Researcher: The target is a CSD domain-containing protein from Actinomycetota: MNGNVAEFDEAKGYGTVRTDDGRDLFFHCTRIADGSRTIAVGVNVEFEVVPGHNGRWEAIDICPC

The starting nanobody is: QVQLVETGGGLVQAGGSLRLSCAASGNIFGIFLVGWYRQAPGKQRELVAAIFSGGYTYYADSVQGRFTISRDNAKNAVYLQMNSLTPEDTAVYFCNAELYGPGSSYPVEDYWGQGTQVTVSS

Folding the sequences together gives this model.
Amino acid sequence: MNGNVAEFDEAKGYGTVRTDDGRDLFFHCTRIADGSRTIAVGVNVEFEVVPGHNGRWEAIDICPC
Amino acid sequence: QVQLVETGGGLVQAGGSLRLSCAASGNIFGIFLVGWYRQAPGKQRELVAAIFSGGYTYYADSVQGRFTISRDNAKNAVYLQMNSLTPEDTAVYFCNAELYGPGSSYPVEDYWGQGTQVTVSS
């Protein structure tokens, strides 16, 4: 799936991606594909989508490629 | 409001196939996240497959490669093709449709069908 990083809180280690169809998905910094645990807000990303905890969808394998 | 109706359930022998259909009374499948869930007696309801408004699909590990979710926007319907069925697939199958607001991580509307029984005999 494609979208962009909408929010990222580096201190807390999580953020949201906005999908091209306009929904926001939660992600944890450990799901950033390069292992850096950091990502710039506004960058275009590709990711997979999985069911997360608490009944919301989450982004994984987040790649700025 | 939106009403969802599941059809296509029934009794099938192990190794067989079924195709479930989820029809909606409103035009929701173009902008909704549609999912198939199942619940066996005494177990929690589990997500089986989902299709996003943009066409991205998700499958649970237990059904990957055997089940296929698809959408027909002209018929306002979503399908679940179930192949290579086993007795462990026996459950009531539910269709779910979720609407998300702009910038929301949680659904603002959530609809469920009544369910259709799938029974796989050995």

Modeller: All structures and effects discussed here are computed predictions, plausible but not verified by measurement.

Researcher: The first trial is Ser104Thr in the binder's CDR3, numbering sequentially along each chain. The serine shares a backbone-to-backbone hydrogen bond with target Asp24. What happens?

Modeller: The mutation is predicted to be neutral, so serine stays. Threonine only grazes Asp24, which suggests that this hydrogen bond is not decisive here.

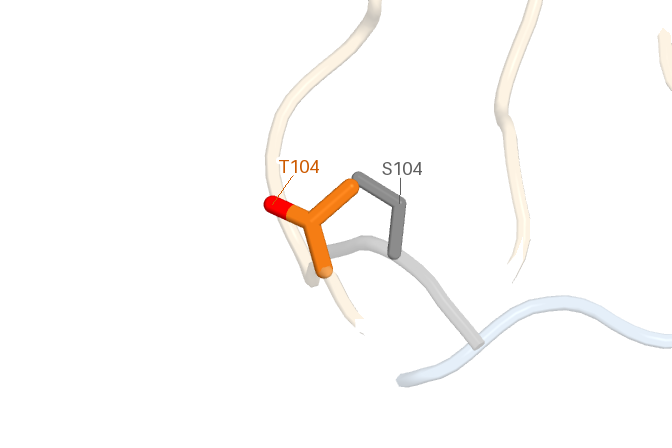
Ser104Thr is shown with the old side chain gray and the new one orange; target residues, blue in close-ups, are too distant to appear here. Dashes in these pictures mark polar contacts in a single prediction; the text goes by what most predictions agree on, which may be fewer bonds.

Researcher: What about Tyr56Arg in CDR2? The tyrosine lies against target Met1, Glu48 and Val49, hydrogen bonding to Glu48 and the backbone of Val49.

Modeller: It is expected to hurt and is dropped. The arginine cannot be placed reliably. Its charge might suit Glu48, but it probably cannot replace a ring that both packs and holds a hydroxyl in position.

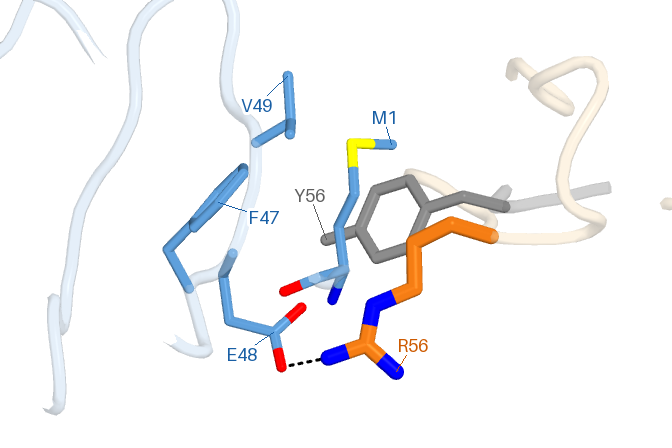
Tyr56Arg is shown with target Met1, Phe47, Glu48 and Val49.

Researcher: Next come Tyr58Ile and Ser105Lys together. In CDR2, Tyr58 rests on target Val50, Pro51 and Trp57; in CDR3, Ser105 hydrogen bonds to the backbone of target Asp24.

Modeller: The pair is predicted to be deleterious and is not kept. Neither new side chain has a dependable position. Lost aromatic packing or a lost hydrogen bond could be responsible.

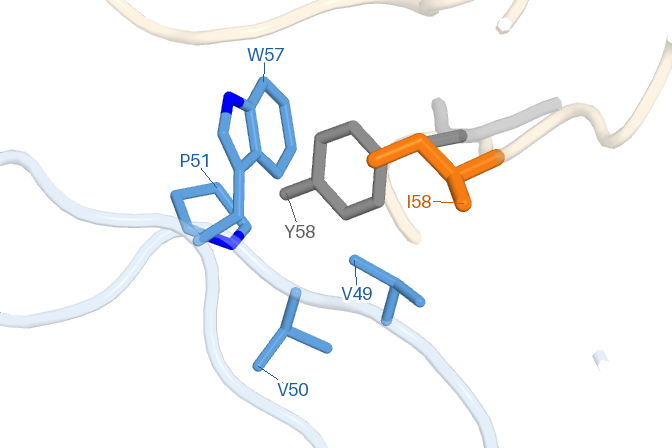
Tyr58Ile is shown with target Val49, Val50, Pro51 and Trp57.

Researcher: And Pro102Met? This CDR3 proline only brushes target Gly22.

Modeller: The prediction is neutral, and proline remains. Methionine makes the same marginal contact, so a longer, flexible chain seems to add nothing.

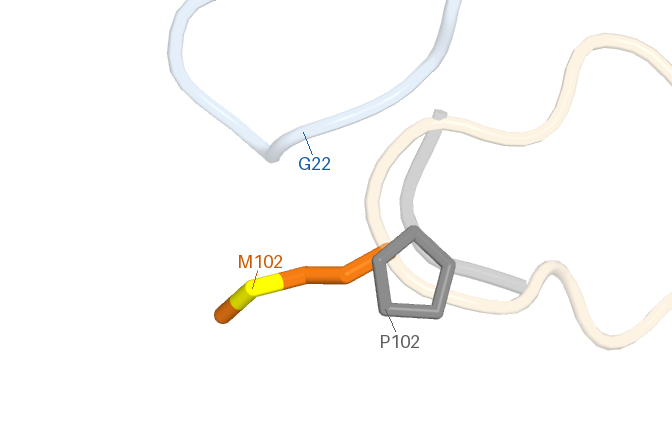
Pro102Met is shown with target Gly22.

Researcher: Phe52Met changes a CDR2 ring that sits against target Met1, Arg23, Val49 and Trp57. How does it fare?

Modeller: It is expected to hurt, so phenylalanine is retained. Where methionine would sit is uncertain, but hydrophobicity alone appears insufficient. This patch may prefer a flat, rigid ring.

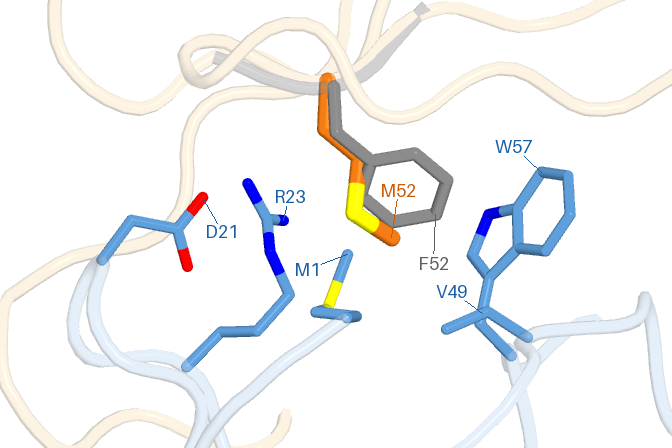
Phe52Met, laid onto the earlier design's pose, is shown with target Met1, Arg23, Val49 and Trp57.

Researcher: Suppose that same ring changes by Phe52Tyr, alongside Gly103Arg in CDR3. The glycine lightly contacts target Arg18, Gly22 and Asp24.

Modeller: That combination is predicted to be deleterious and is discarded, with no trustworthy geometry for either residue. The added hydroxyl may fit poorly, or arginine may crowd the loop; this trial cannot separate them.

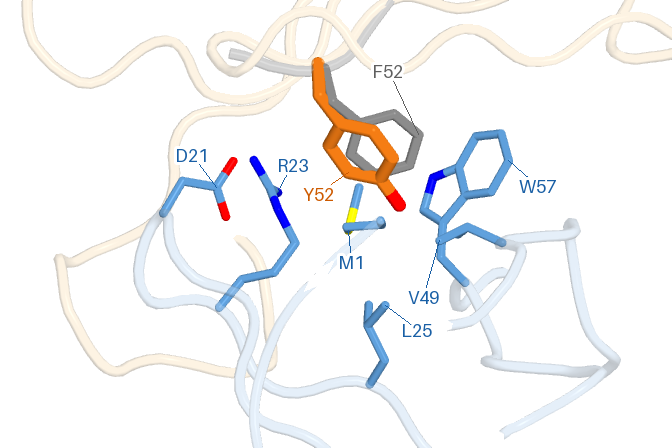
Phe52Tyr, laid onto the earlier design's pose, is shown with target Met1, Arg23, Leu25, Val49 and Trp57.

Researcher: What does Gly101His do? This CDR3 glycine has just a glancing contact with target Gly22.

Modeller: It is predicted to be neutral and is not adopted. Histidine finds no consistent partner on the target, perhaps because it points away.

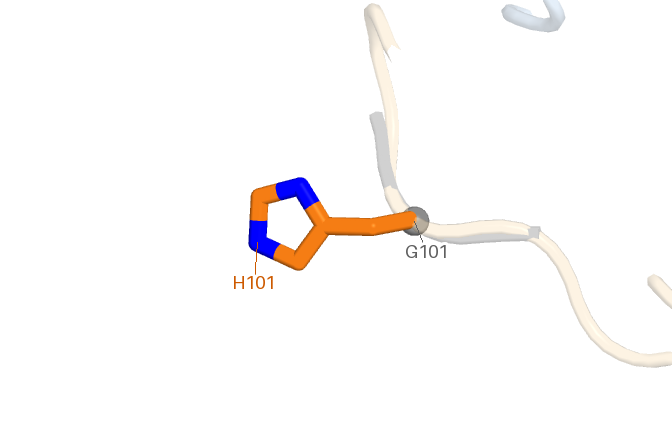
Gly101His is shown with no target residue near enough to draw.

Researcher: Now Gly103Phe alone, at the binder glycine that skims target Arg18, Gly22 and Asp24.

Modeller: This is expected to hurt, and glycine stays. The ring's placement is unresolved. The loop may need glycine's small size or backbone freedom, which would also fit the trial containing Gly103Arg.

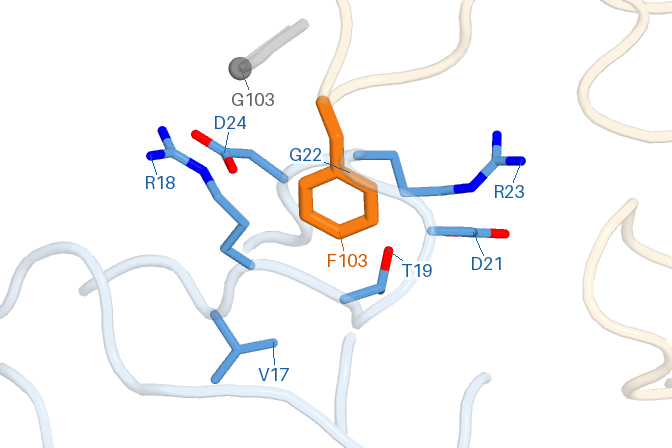
Gly103Phe, laid onto the earlier design's pose, is shown with target Arg18, Gly22, Arg23 and Asp24.

Researcher: How about Gly54Tyr with Tyr106Asp? Gly54 in CDR2 scarcely reaches target Asp21, while Tyr106 in CDR3 leans on target Arg56 and hydrogen bonds to it.

Modeller: Together they are predicted to be deleterious, so neither is kept. Without a reliable arrangement, the contacts offer no explanation, and either mutation could be responsible.

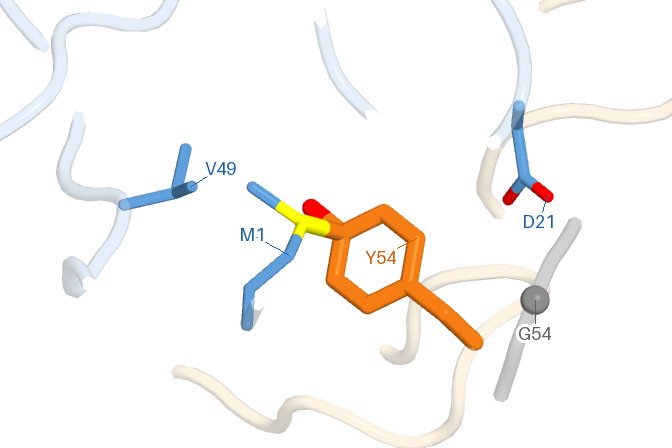
Gly54Tyr is shown with target Met1, Asp21 and Val49.

Researcher: Another trial combines Phe52Trp and Ser104Lys. These replace the ring against target Met1, Arg23, Val49 and Trp57, and the serine whose backbone pairs with target Asp24.

Modeller: They are expected to hurt and are set aside. Neither residue can be located with confidence. Tryptophan might be too large for the site, although lysine could also contribute.

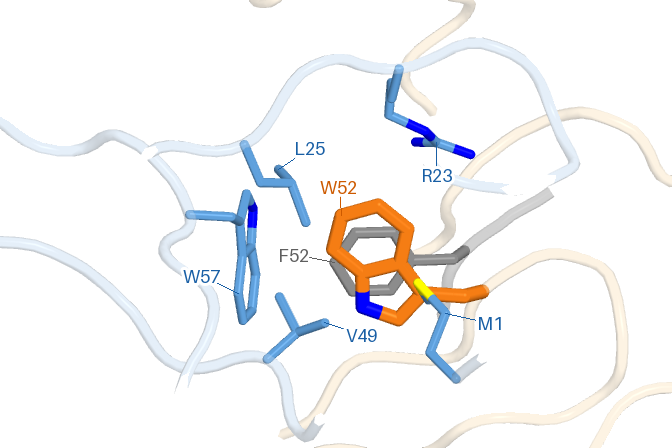
Phe52Trp is shown with target Met1, Arg23, Leu25, Val49 and Trp57.

Researcher: And Phe52Leu, at the same ring, with Ser53Arg? That CDR2 serine hydrogen bonds to target Asp21.

Modeller: The prediction is deleterious, leaving the starting sequence as the best design so far. The new contacts are uncertain. Leucine may cover the patch less well, or arginine may be too long to replace serine's close hydrogen bond.

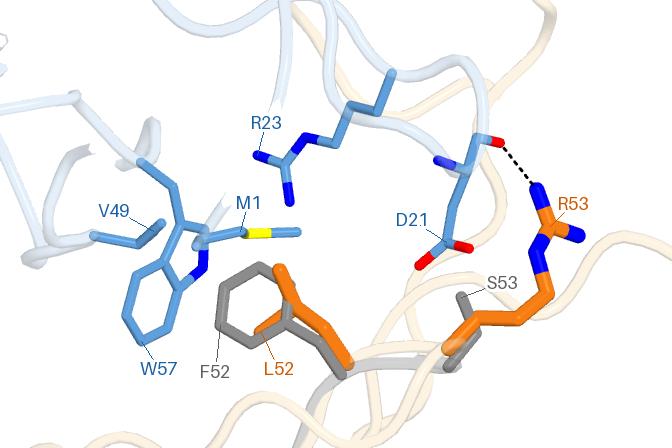
Phe52Leu and Ser53Arg are shown with target Met1, Asp21, Arg23, Val49 and Trp57.

Researcher: Gly101Phe returns to the binder glycine that grazes target Gly22. What is the effect?

Modeller: It is predicted to be neutral, so nothing changes. Like histidine, phenylalanine makes no lasting target contact. The position seems to tolerate bulk without using it.

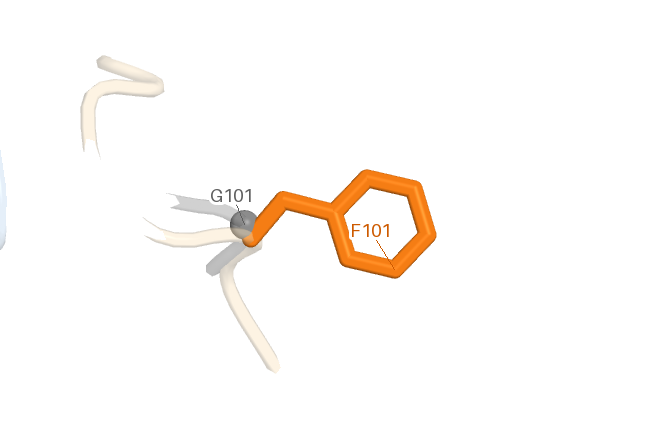
Gly101Phe is shown with no target residue near enough to draw.

Researcher: Next are Tyr100Trp and Tyr106Gln, both in CDR3. Tyr100 rests against target Arg23, and Tyr106 has its packing and hydrogen bond with target Arg56.

Modeller: The pair is predicted to be strongly beneficial and becomes the best design so far. Trp100 contacts target Arg23, Leu25 and Trp57 and makes a backbone hydrogen bond to Arg23, while Gln106 has no persistent target contact.

Elsewhere in the binder, Gly30 gains a backbone hydrogen bond to target Arg23, Phe32 settles against that arginine as Phe52 leaves it, and Ser105 packs against target Asp24. The larger indole plausibly bridges the arginine and the hydrophobic patch, though neither mutation is tested alone.

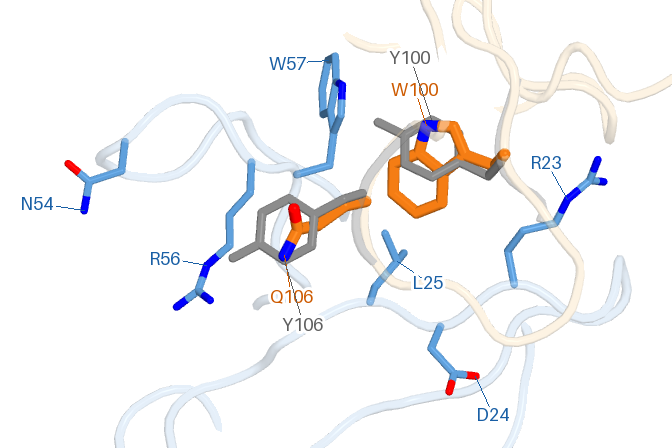
Tyr100Trp and Tyr106Gln are shown with target Arg23, Leu25, Arg56 and Trp57.

Researcher: On that design, what does Leu33Glu do? The CDR1 leucine touches target Trp57.

Modeller: It is expected to hurt greatly, and leucine stays. Glutamate forms a salt bridge with target Arg23, but that arginine loses its hydrogen bonds with binder Gly30 and Trp100 and its packing with binder Phe32. The charge probably draws it out of a better arrangement while removing a hydrophobic neighbour from target Trp57.

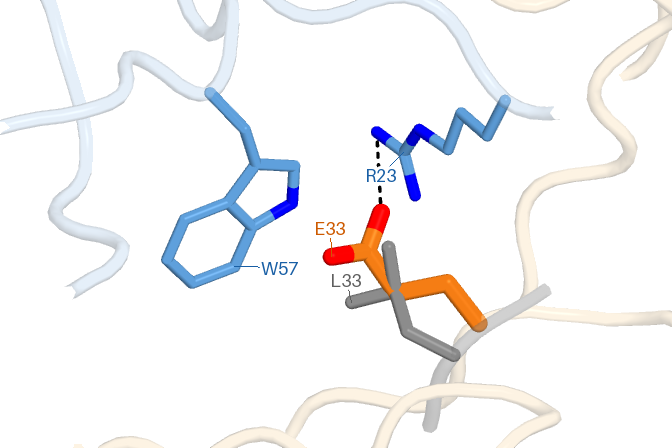
Leu33Glu is shown with target Arg23 and Trp57.

Researcher: What about Pro102Tyr, at the CDR3 proline that brushes target Gly22?

Modeller: This is expected to help and is carried into the best design so far. Tyrosine lies across target Asp21, Gly22 and Arg23. A flat ring may cover this turn in a way methionine does not, although the methionine trial uses the starting design.

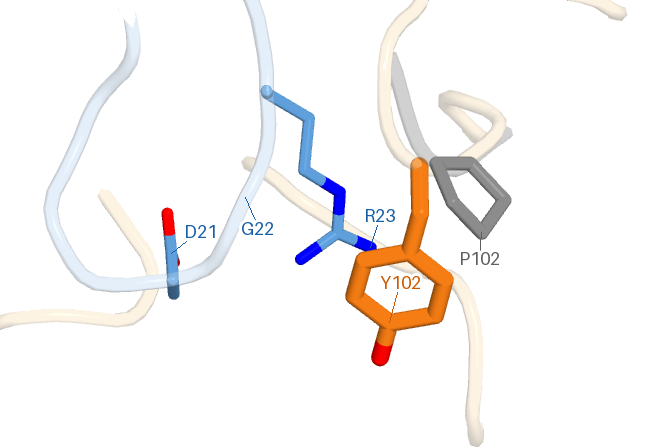
Pro102Tyr is shown with target Asp21, Gly22 and Arg23.

Researcher: Now Ile31Glu with Ser105His. Ile31 in CDR1 makes faint contact with target Arg23, and binder Ser105 sits against target Asp24.

Modeller: They are predicted to be strongly deleterious and are dropped. His105 still meets Asp24, but Glu31 finds no stable target partner. Binder Gly30 loses its bond to target Arg23, and binder Phe32 loses target Asp21 and Arg23, while binder Phe52 regains the arginine. This suggests that CDR1 is disturbed, though histidine may share responsibility.

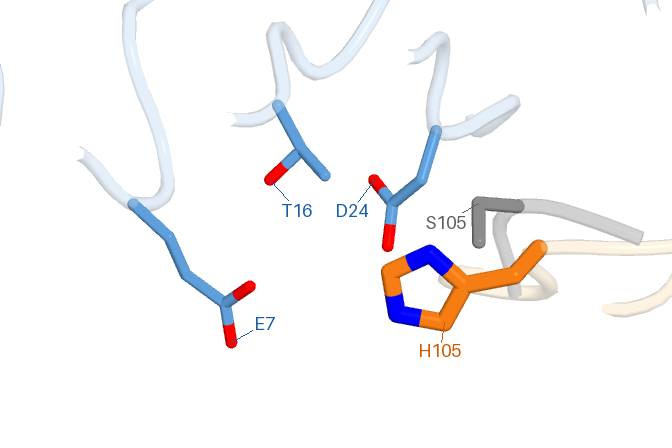
Ser105His is shown with target Glu7, Thr16 and Asp24.

Researcher: How does Ser53Lys fare, replacing the serine that hydrogen bonds to target Asp21?

Modeller: It is expected to hurt substantially, so serine remains. Despite its complementary charge, lysine hardly contacts Asp21, and the bond from binder Gly30 to target Arg23 disappears. A short polar side chain seems to fit better, consistent with the trial containing Ser53Arg.

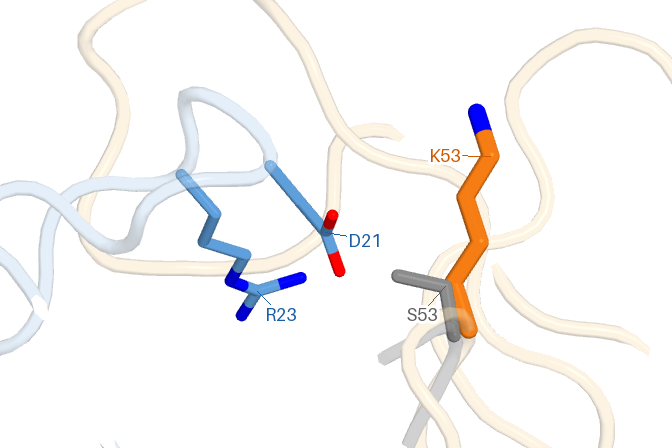
Ser53Lys is shown with target Asp21 and Arg23.

Researcher: And Trp100Tyr with Tyr102Ala? The tryptophan contacts target Arg23, Leu25 and Trp57, with a backbone hydrogen bond to Arg23, while binder Tyr102 covers target Asp21 through Arg23.

Modeller: The pair is predicted to be highly deleterious and is not kept. Tyr100 retains only packing with target Arg23, and Ala102 merely skims target Gly22. Binder Gly30 loses its bond to that arginine, and binder Phe32 loses target Asp21. Reduced aromatic coverage is the likely cause, but each mutation's share is unknown.

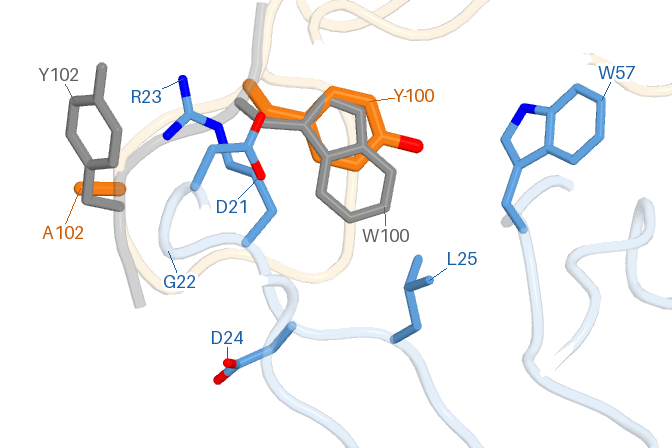
Trp100Tyr and Tyr102Ala are shown with target Asp21, Gly22, Arg23, Leu25 and Trp57.

Researcher: Which design is best overall?

Modeller: The one carrying Tyr100Trp, Pro102Tyr and Tyr106Gln. It is predicted to be far better than the start, with moderate confidence in its interface: QVQLVETGGGLVQAGGSLRLSCAASGNIFGIFLVGWYRQAPGKQRELVAAIFSGGYTYYADSVQGRFTISRDNAKNAVYLQMNSLTPEDTAVYFCNAELWGYGSSQPVEDYWGQGTQVTVSS

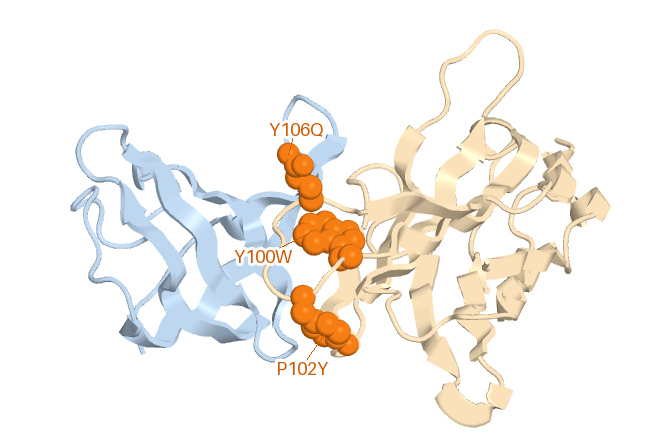
The final complex is shown with the target pale blue, the binder pale orange, and the side chains changed by Tyr100Trp, Pro102Tyr and Tyr106Gln as orange spheres.

Researcher: What does this target want from a binder?

Modeller: The predictions favor hydrophobic cover for target Trp57, supplied by binder Leu33, Leu47, Ala50, Phe52, Tyr58 and Trp100, with binder Tyr56 packing and hydrogen bonding at target Glu48 and Val49. Single mutations support keeping Leu33, Phe52 and Tyr56 in the binder; its Leu47 and Ala50 are untested.

They also favor enclosing target Arg23 with binder rings at Phe32, Trp100 and Tyr102, plus backbone hydrogen bonds from binder Gly30 and Trp100. The Gly30 bond vanishes in every strongly deleterious trial. Small residues suit the neighbouring sites: binder Ser53 bonds to target Asp21, and binder Gly103 and Ser104 pair with the backbone of target Gly22 and Asp24, respectively.

The predictions argue against bulk at binder position 103, and against charged replacements at 33, 53 and 56 even where an opposite charge lies nearby. Rings at binder position 101 offer no expected gain, and contact with target Arg56 appears dispensable in the final design.